The target was a fibronectin type-III domain-containing protein from Clupeocephala.

Target sequence: MPGVPGQPGKFKVSKVADTHIELTWEPAYTKEGIVNYELLYKPVKFGSLEKLTFGPRSSYTVEGLKANTEYSFSLAAISNKGIGAFTNELVQRTLQASMSQFDCVHLLYLQ

Starting nanobody, numbered sequentially: QVQLQESGGGLVQAGGSLRLSCAASERSFSRAYFGWFRQAPGREREFLAQISLTGGRTYYAESVKDRTTISRDNAKNTVYLEMNNLNADDTGIYFCAALIAGDASSPKGEEYWGQGTQVTVSS

Predicted complex (target, then binder):
Amino acid sequence: MPGVPGQPGKFKVSKVADTHIELTWEPAYTKEGIVNYELLYKPVKFGSLEKLTFGPRSSYTVEGLKANTEYSFSLAAISNKGIGAFTNELVQRTLQASMSQFDCVHLLYLQ
Amino acid sequence: QVQLQESGGGLVQAGGSLRLSCAASERSFSRAYFGWFRQAPGREREFLAQISLTGGRTYYAESVKDRTTISRDNAKNTVYLEMNNLNADDTGIYFCAALIAGDASSPKGEEYWGQGTQVTVSS
């Protein structure tokens, strides 16, 4: 029977850094086999929606993120019959950027 | 290409409520994040609320979160904004906005805006 994939399972954050976040999941159920994934992400603040498409895998590291920023992620699997249901939005804040060399020196002298 | 149409504005008495609707083209609704904004004369456009593409997450501006609800009805391709306990500071043009993932070759989503609906709060 042709059909679109189900929602990927256990969609979660596995690693957090200042400018990247690693996501992991379990394959969605499908009789047709998964040919791609579509990952949507944006800052929680309205705007800046991004889309990534990649082949079958169970993890992905999203790079180029802004430090100290809360992001929303949603993932769907794609079969030869179409795109399946997206996961519920997964939210994660990136870490603060490292202190600049100037900020470190400034703080040290102010003590 | 994407059409957003706000409705439900008009004159409302202070202490009253508003319920705005945003009808979206059917093709874009299921893959869109929606937001509501407003703009008073001489002021910058202000974020009010947003709702995720599944409806599972909602976000509100702190100034209005205790009296505001955003919702979506996928069967009607419509997003709603409810706001209670209105006052004169709520007067302005209310805009619906959408973020929609592009087609296969585009990594960037696109932003769409409605024309806005006027809400006027009388004392």

All structures and binding outcomes here were computed, not measured.

The first round swapped the nanobody's Y to R at position 33 and A to Y at position 97. Y33 had rested against target K42 and L49, and A97 against target F46. The variant was predicted to bind far less strongly than the starting design, which stayed the incumbent. No reliable pose emerged. Arginine may have been repelled by K42, or tyrosine may have crowded F46.

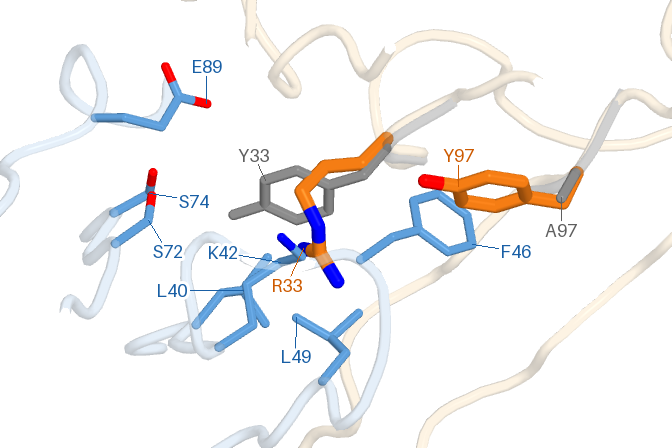
Y to R at position 33 and A to Y at position 97, overlaid on the earlier pose near target K42, F46 and L49, with old side chains gray, new ones orange and target residues blue. Here and below, any dashes link polar atoms that lie close in one sampled model; the text follows the consensus of the predictions, so the two can differ.

Round two changed CDR3, with A to E at position 104 and E to L at position 111. A104 had grazed target K51, and E111 target F46 and G47. The pair shifted predicted binding favorably, making a new incumbent. E104 still only brushed K51, but L111 packed against F46, plausibly a better partner for an aromatic ring than a charge. Binder L99 and S106 gained contacts with target S48 and K51, respectively, while binder Q50 lost its hydrogen bond to target K42.

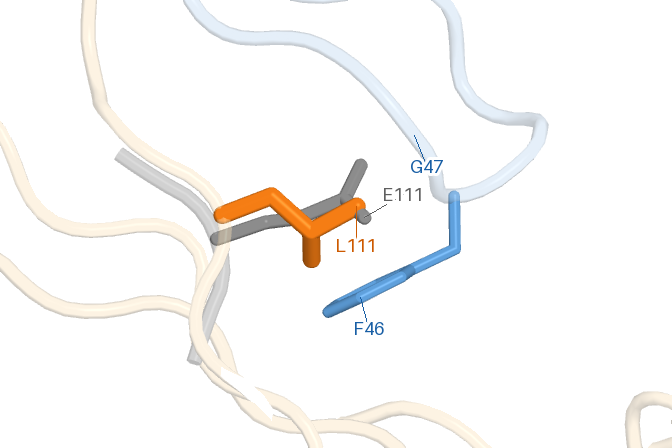
E to L at position 111, beside target F46 and G47.

Next came Y to W at position 33, R to L at position 57 and Y to F at position 59. Y33 lay against target K42 and L49. In CDR2, R57 and Y59 hydrogen-bonded to target E89 and touched target V91 and V44, respectively. Modelled association deteriorated sharply, and the incumbent stayed. W33 additionally reached target S72 and F59 moved to target K45, but neither L57 nor F59 bonded to E89. Those losses may have mattered, although binder L53 and T54 formed replacement bonds.

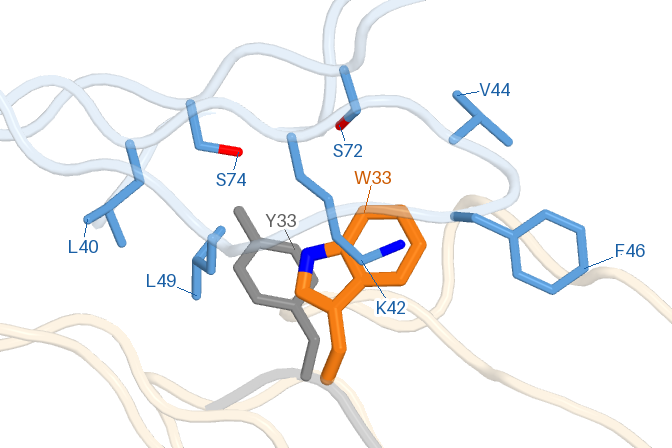
Y to W at position 33, near target K42, L49 and S72.

Round four tried F to L at position 34, L to N at position 53 and I to V at position 100. L53 had leaned on target F86, while F34 and I100 only skimmed target F46 and L49. Against the incumbent, the variant showed a large predicted loss of affinity and was dropped. Its placement was uncertain, but polar asparagine may have suited F86 poorly.

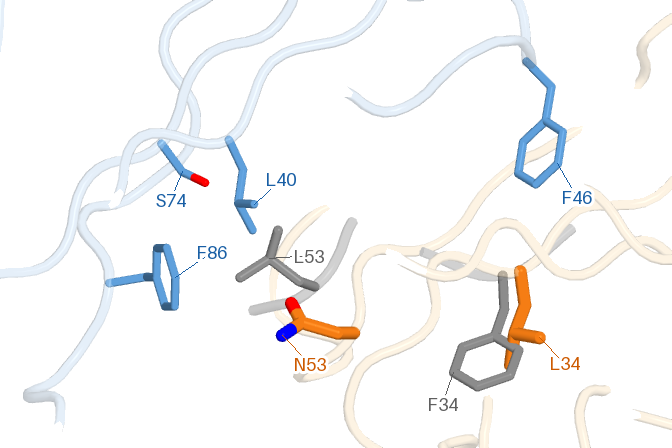
L to N at position 53 and F to L at position 34, with target F86 and F46.

Round five paired F to M at position 34, at the fringe of target F46, with S to T at position 52, against target E89. This variant was expected to bind less strongly, so the incumbent stood. Both contacts persisted and binder Q50 regained its bond to target K42, leaving the decline unexplained.

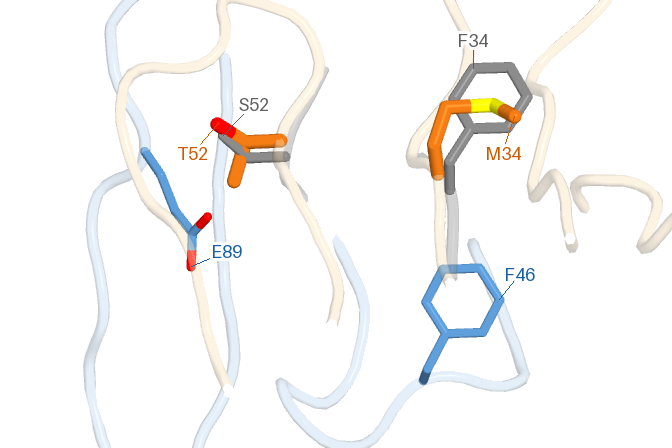
S to T at position 52 and F to M at position 34, with target E89 and F46.

Round six brought R to Y at position 57, P to W at position 107 and K to N at position 108. R57 had held target E89 and V91, P107 had paired backbones with target K51, and K108 had formed a salt bridge with target E50. Placed in the incumbent, these swaps shifted predicted binding steeply downward and were discarded. No dependable pose resulted. Removing two positive charges beside target glutamates was a plausible cause.

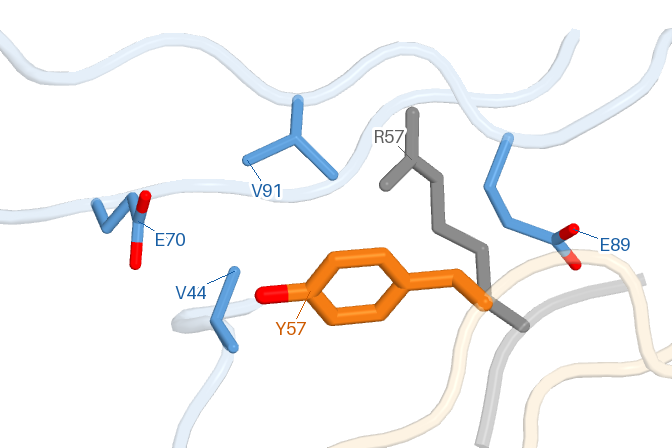
R to Y at position 57, near target E89 and V91.

Round seven made G to A at position 35 and L to R at position 111, where G35 had grazed target F46 and L111 had packed against it. Computed association weakened greatly, and neither swap was kept. The model gave no trustworthy arrangement, though added bulk or charge beside that ring could have been responsible.

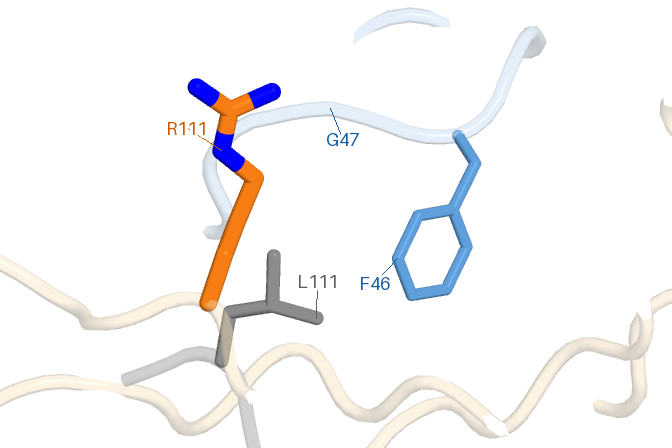
L to R at position 111, beside target F46 and G47.

Round eight combined F to N at position 34, R to I at position 57 and P to D at position 107. The old residues had, respectively, brushed target F46 and bonded to the backbones of target E89 and K51. The variant showed a large loss of predicted affinity and was set aside. Its pose was unresolved. Isoleucine could not supply arginine's side-chain hydrogen bond, and asparagine may have unsettled the nanobody's core.

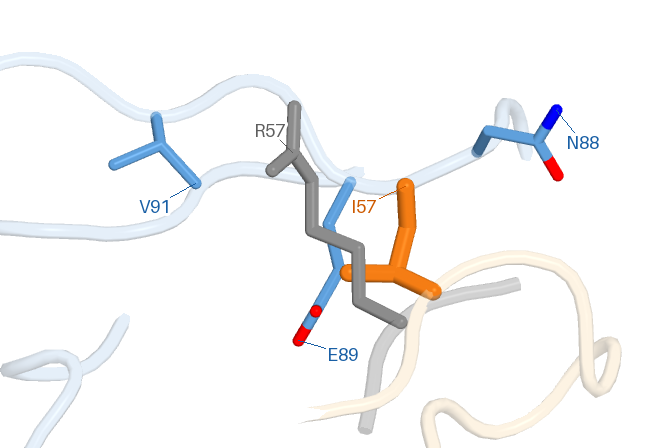
R to I at position 57, near target N88, E89 and V91.

Round nine changed CDR1, with R to G at position 31 and F to I at position 34. R31 had formed a salt bridge with target E38 and touched target F86, close to the like-charged target K51. F34 had marginal contact with target F46. The variant was predicted to bind much less strongly than the incumbent, which remained. No firm pose appeared, but glycine necessarily gave up the salt bridge.

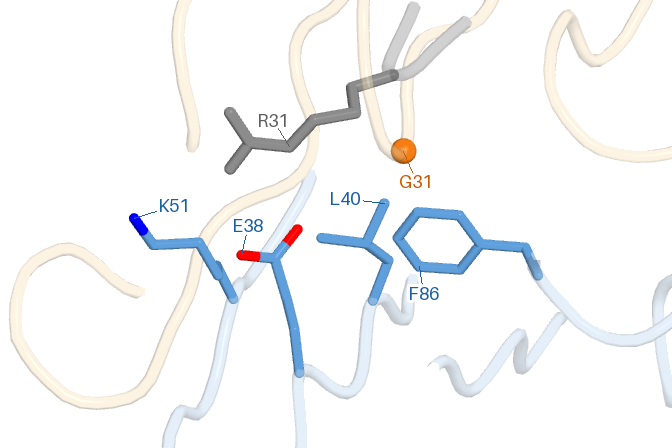
R to G at position 31, overlaid on the earlier pose near target E38, K51 and F86.

Round ten tried R to Y at position 57, by target E89 and V91, alongside G to V at position 109, whose backbone had bonded to that of target L49. Together they moved modelled binding far in the unfavorable direction and were rejected. The complex was poorly defined. Besides the loss of arginine, branched valine may have strained a backbone shape open to glycine.

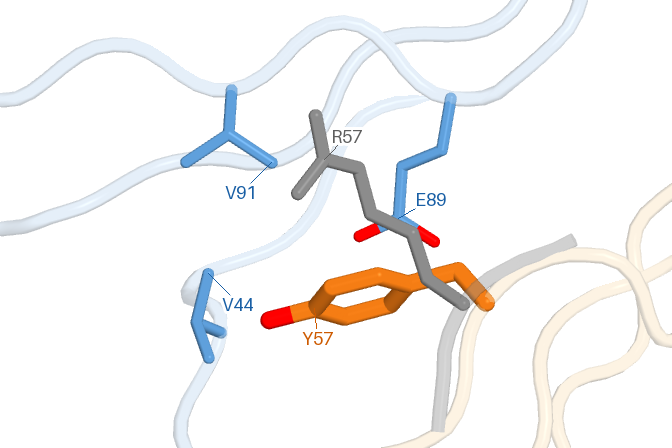
R to Y at position 57, overlaid on the earlier pose near target V44, E89 and V91.

Round eleven made F to M at position 34, Q to A at position 50 and R to L at position 57. F34 had skimmed target F46, Q50 had packed on that ring and bonded to target V44's backbone, and R57 had bonded to target E89's. Predicted association fell sharply, leaving the incumbent in place. No convincing pose formed, perhaps because two side chains that gripped the target's backbone were gone.

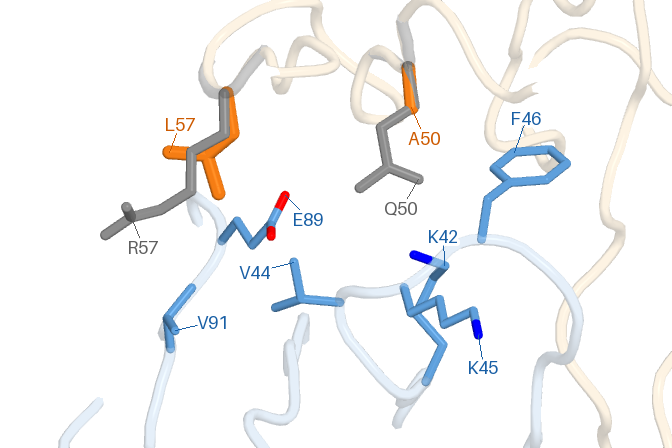
Q to A at position 50 and R to L at position 57, overlaid on the earlier pose near target V44, F46 and E89.

Round twelve introduced R to E at position 31, the partner of target E38, and G to L at position 35, at the edge of target F46. The variant showed a large computed loss of affinity and was not retained. Its docking was uncertain. Glutamate would probably have repelled E38, and leucine may have lacked room.

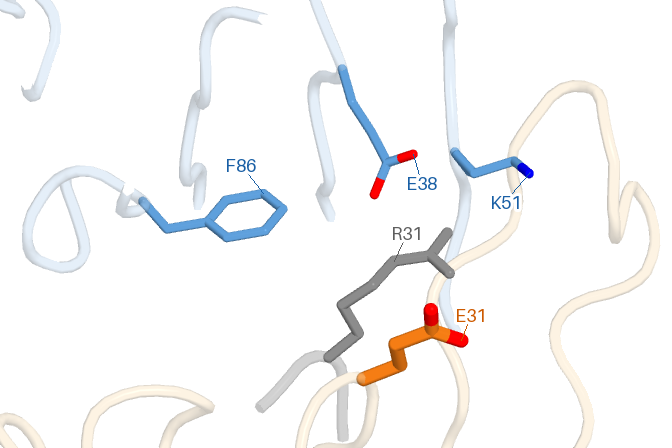
R to E at position 31, overlaid on the earlier pose near target E38, K51 and F86.

Round thirteen swapped D to E at position 103 and P to S at position 107, both hydrogen-bonded to target K51. The variant was predicted to bind more strongly and became the incumbent. S107 kept the backbone pairing, while E103 only grazed K51. Binder E104 gained a bond to K51 as S106 lost one, and binder A101 shifted from target L40 to K51. Binder Q50 bonded to target K42 again. Replacing rigid proline may have let CDR3 settle differently, though neither swap was tested alone.

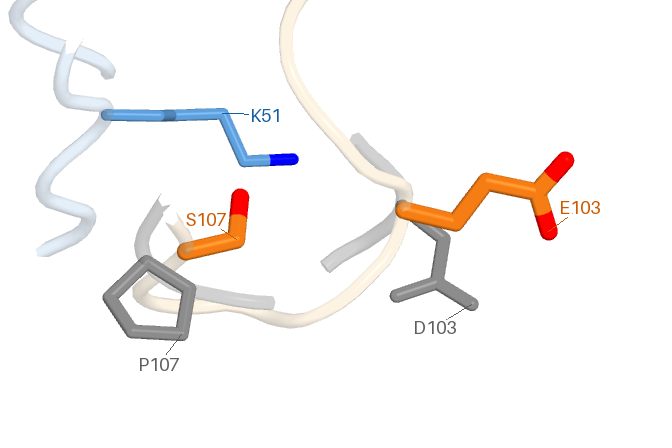
P to S at position 107 and D to E at position 103, around target K51.

Round fourteen made G to S at position 56, E to S at position 104 and S to T at position 107. G56 had no steady target contact, and the other two had backbone-mediated bonds with target K51. The swaps shifted expected binding favorably and were carried forward. Both K51 bonds survived, and S56 packed on target N88 and bonded to target E89's backbone. Binder Y59 also bonded to E89 and binder A101 returned to target L40, though binder S105 lost its bonds to target T53. The tighter polar network around E89 probably helped.

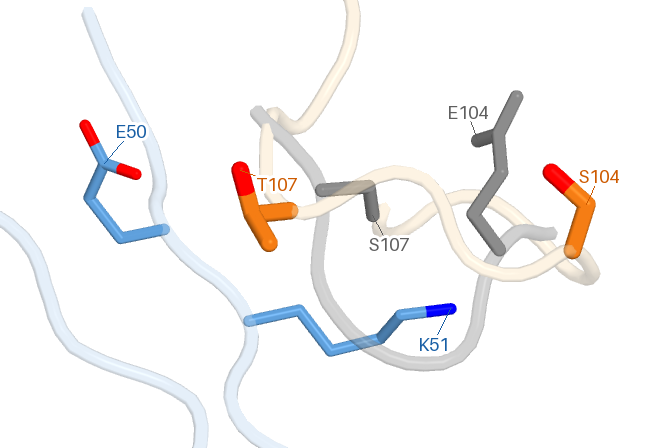
S to T at position 107 and E to S at position 104, near target E50 and K51.

Round fifteen tried Y to D at position 59, G to E at position 102 and L to A at position 111. Y59 had touched target V44 and bonded to target E89, G102 had bonded to target K51, and L111 by now only brushed target F46 and G47. Modelled association deteriorated, and the incumbent held. E102 and A111 kept their predecessors' contacts, but D59 merely grazed V44. Binder R57's bond to E89 and binder K108's salt bridge to target E50 vanished. A short acid near E89 was a likely liability.

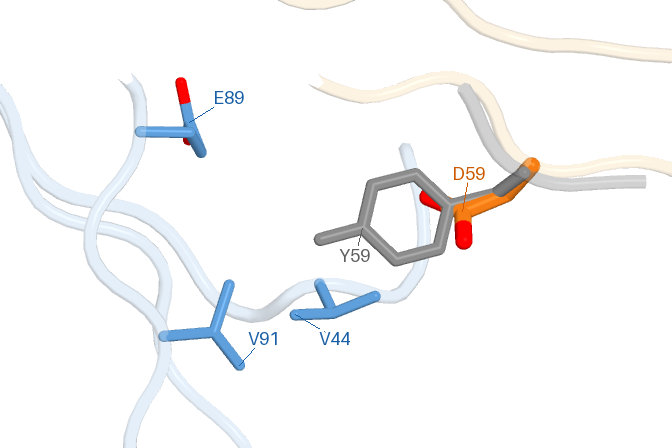
Y to D at position 59, near target V44, E89 and V91.

Round sixteen paired G to D at position 35, which had skimmed target F46, with A to F at position 101, which had sat against target L40. The variant showed a large predicted loss of affinity and was dropped. F101 spread across target L40, L49, E50 and K51, but D35 made no steady contact, and binder Q50 slipped from target V44 and F46 to K45. Disturbance around F46 may have outweighed the extra packing.

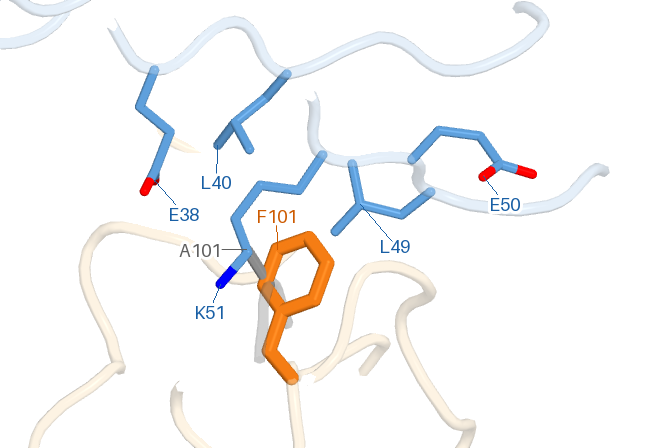
A to F at position 101, among target L40, L49, E50 and K51.

The best design came from round fourteen and carried S56, E103, S104, T107 and L111. It had a confidently modelled interface and was predicted to bind far better than the start.

Final sequence: QVQLQESGGGLVQAGGSLRLSCAASERSFSRAYFGWFRQAPGREREFLAQISLTGSRTYYAESVKDRTTISRDNAKNTVYLEMNNLNADDTGIYFCAALIAGESSSTKGELYWGQGTQVTVSS

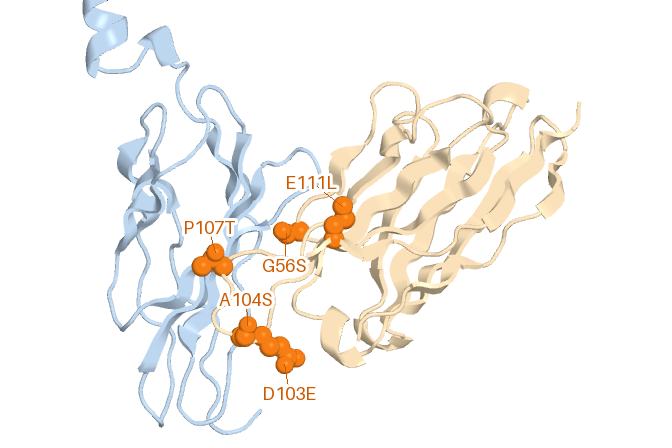
The final complex, with the target pale blue, the binder pale orange and side chains differing from the start as orange spheres.

Overall, the predictions favored a hydrophobic cradle for target F46, built from binder F37, F47, A97 and L99 and edged by Q50, with binder Y33 on target K42 and L49 and binder L53 on target L40 and F86. Target E38 and E50 suited positive partners at binder positions 31 and 108. Around target N88 and E89, the favored binder side chains were hydrogen-bond donors: T54, S56, R57 and Y59. Target L49 and K51 were held through CDR3's backbone, with glycine at 102 and 109 and small polar residues at 104 and 107.

The predictions disfavored variants that replaced binder R31, F34, G35 or R57, added bulk or charge near target F46, or put an acid beside a target glutamate. Every swap was tested in combination, so these preferences remain inferences about individual positions.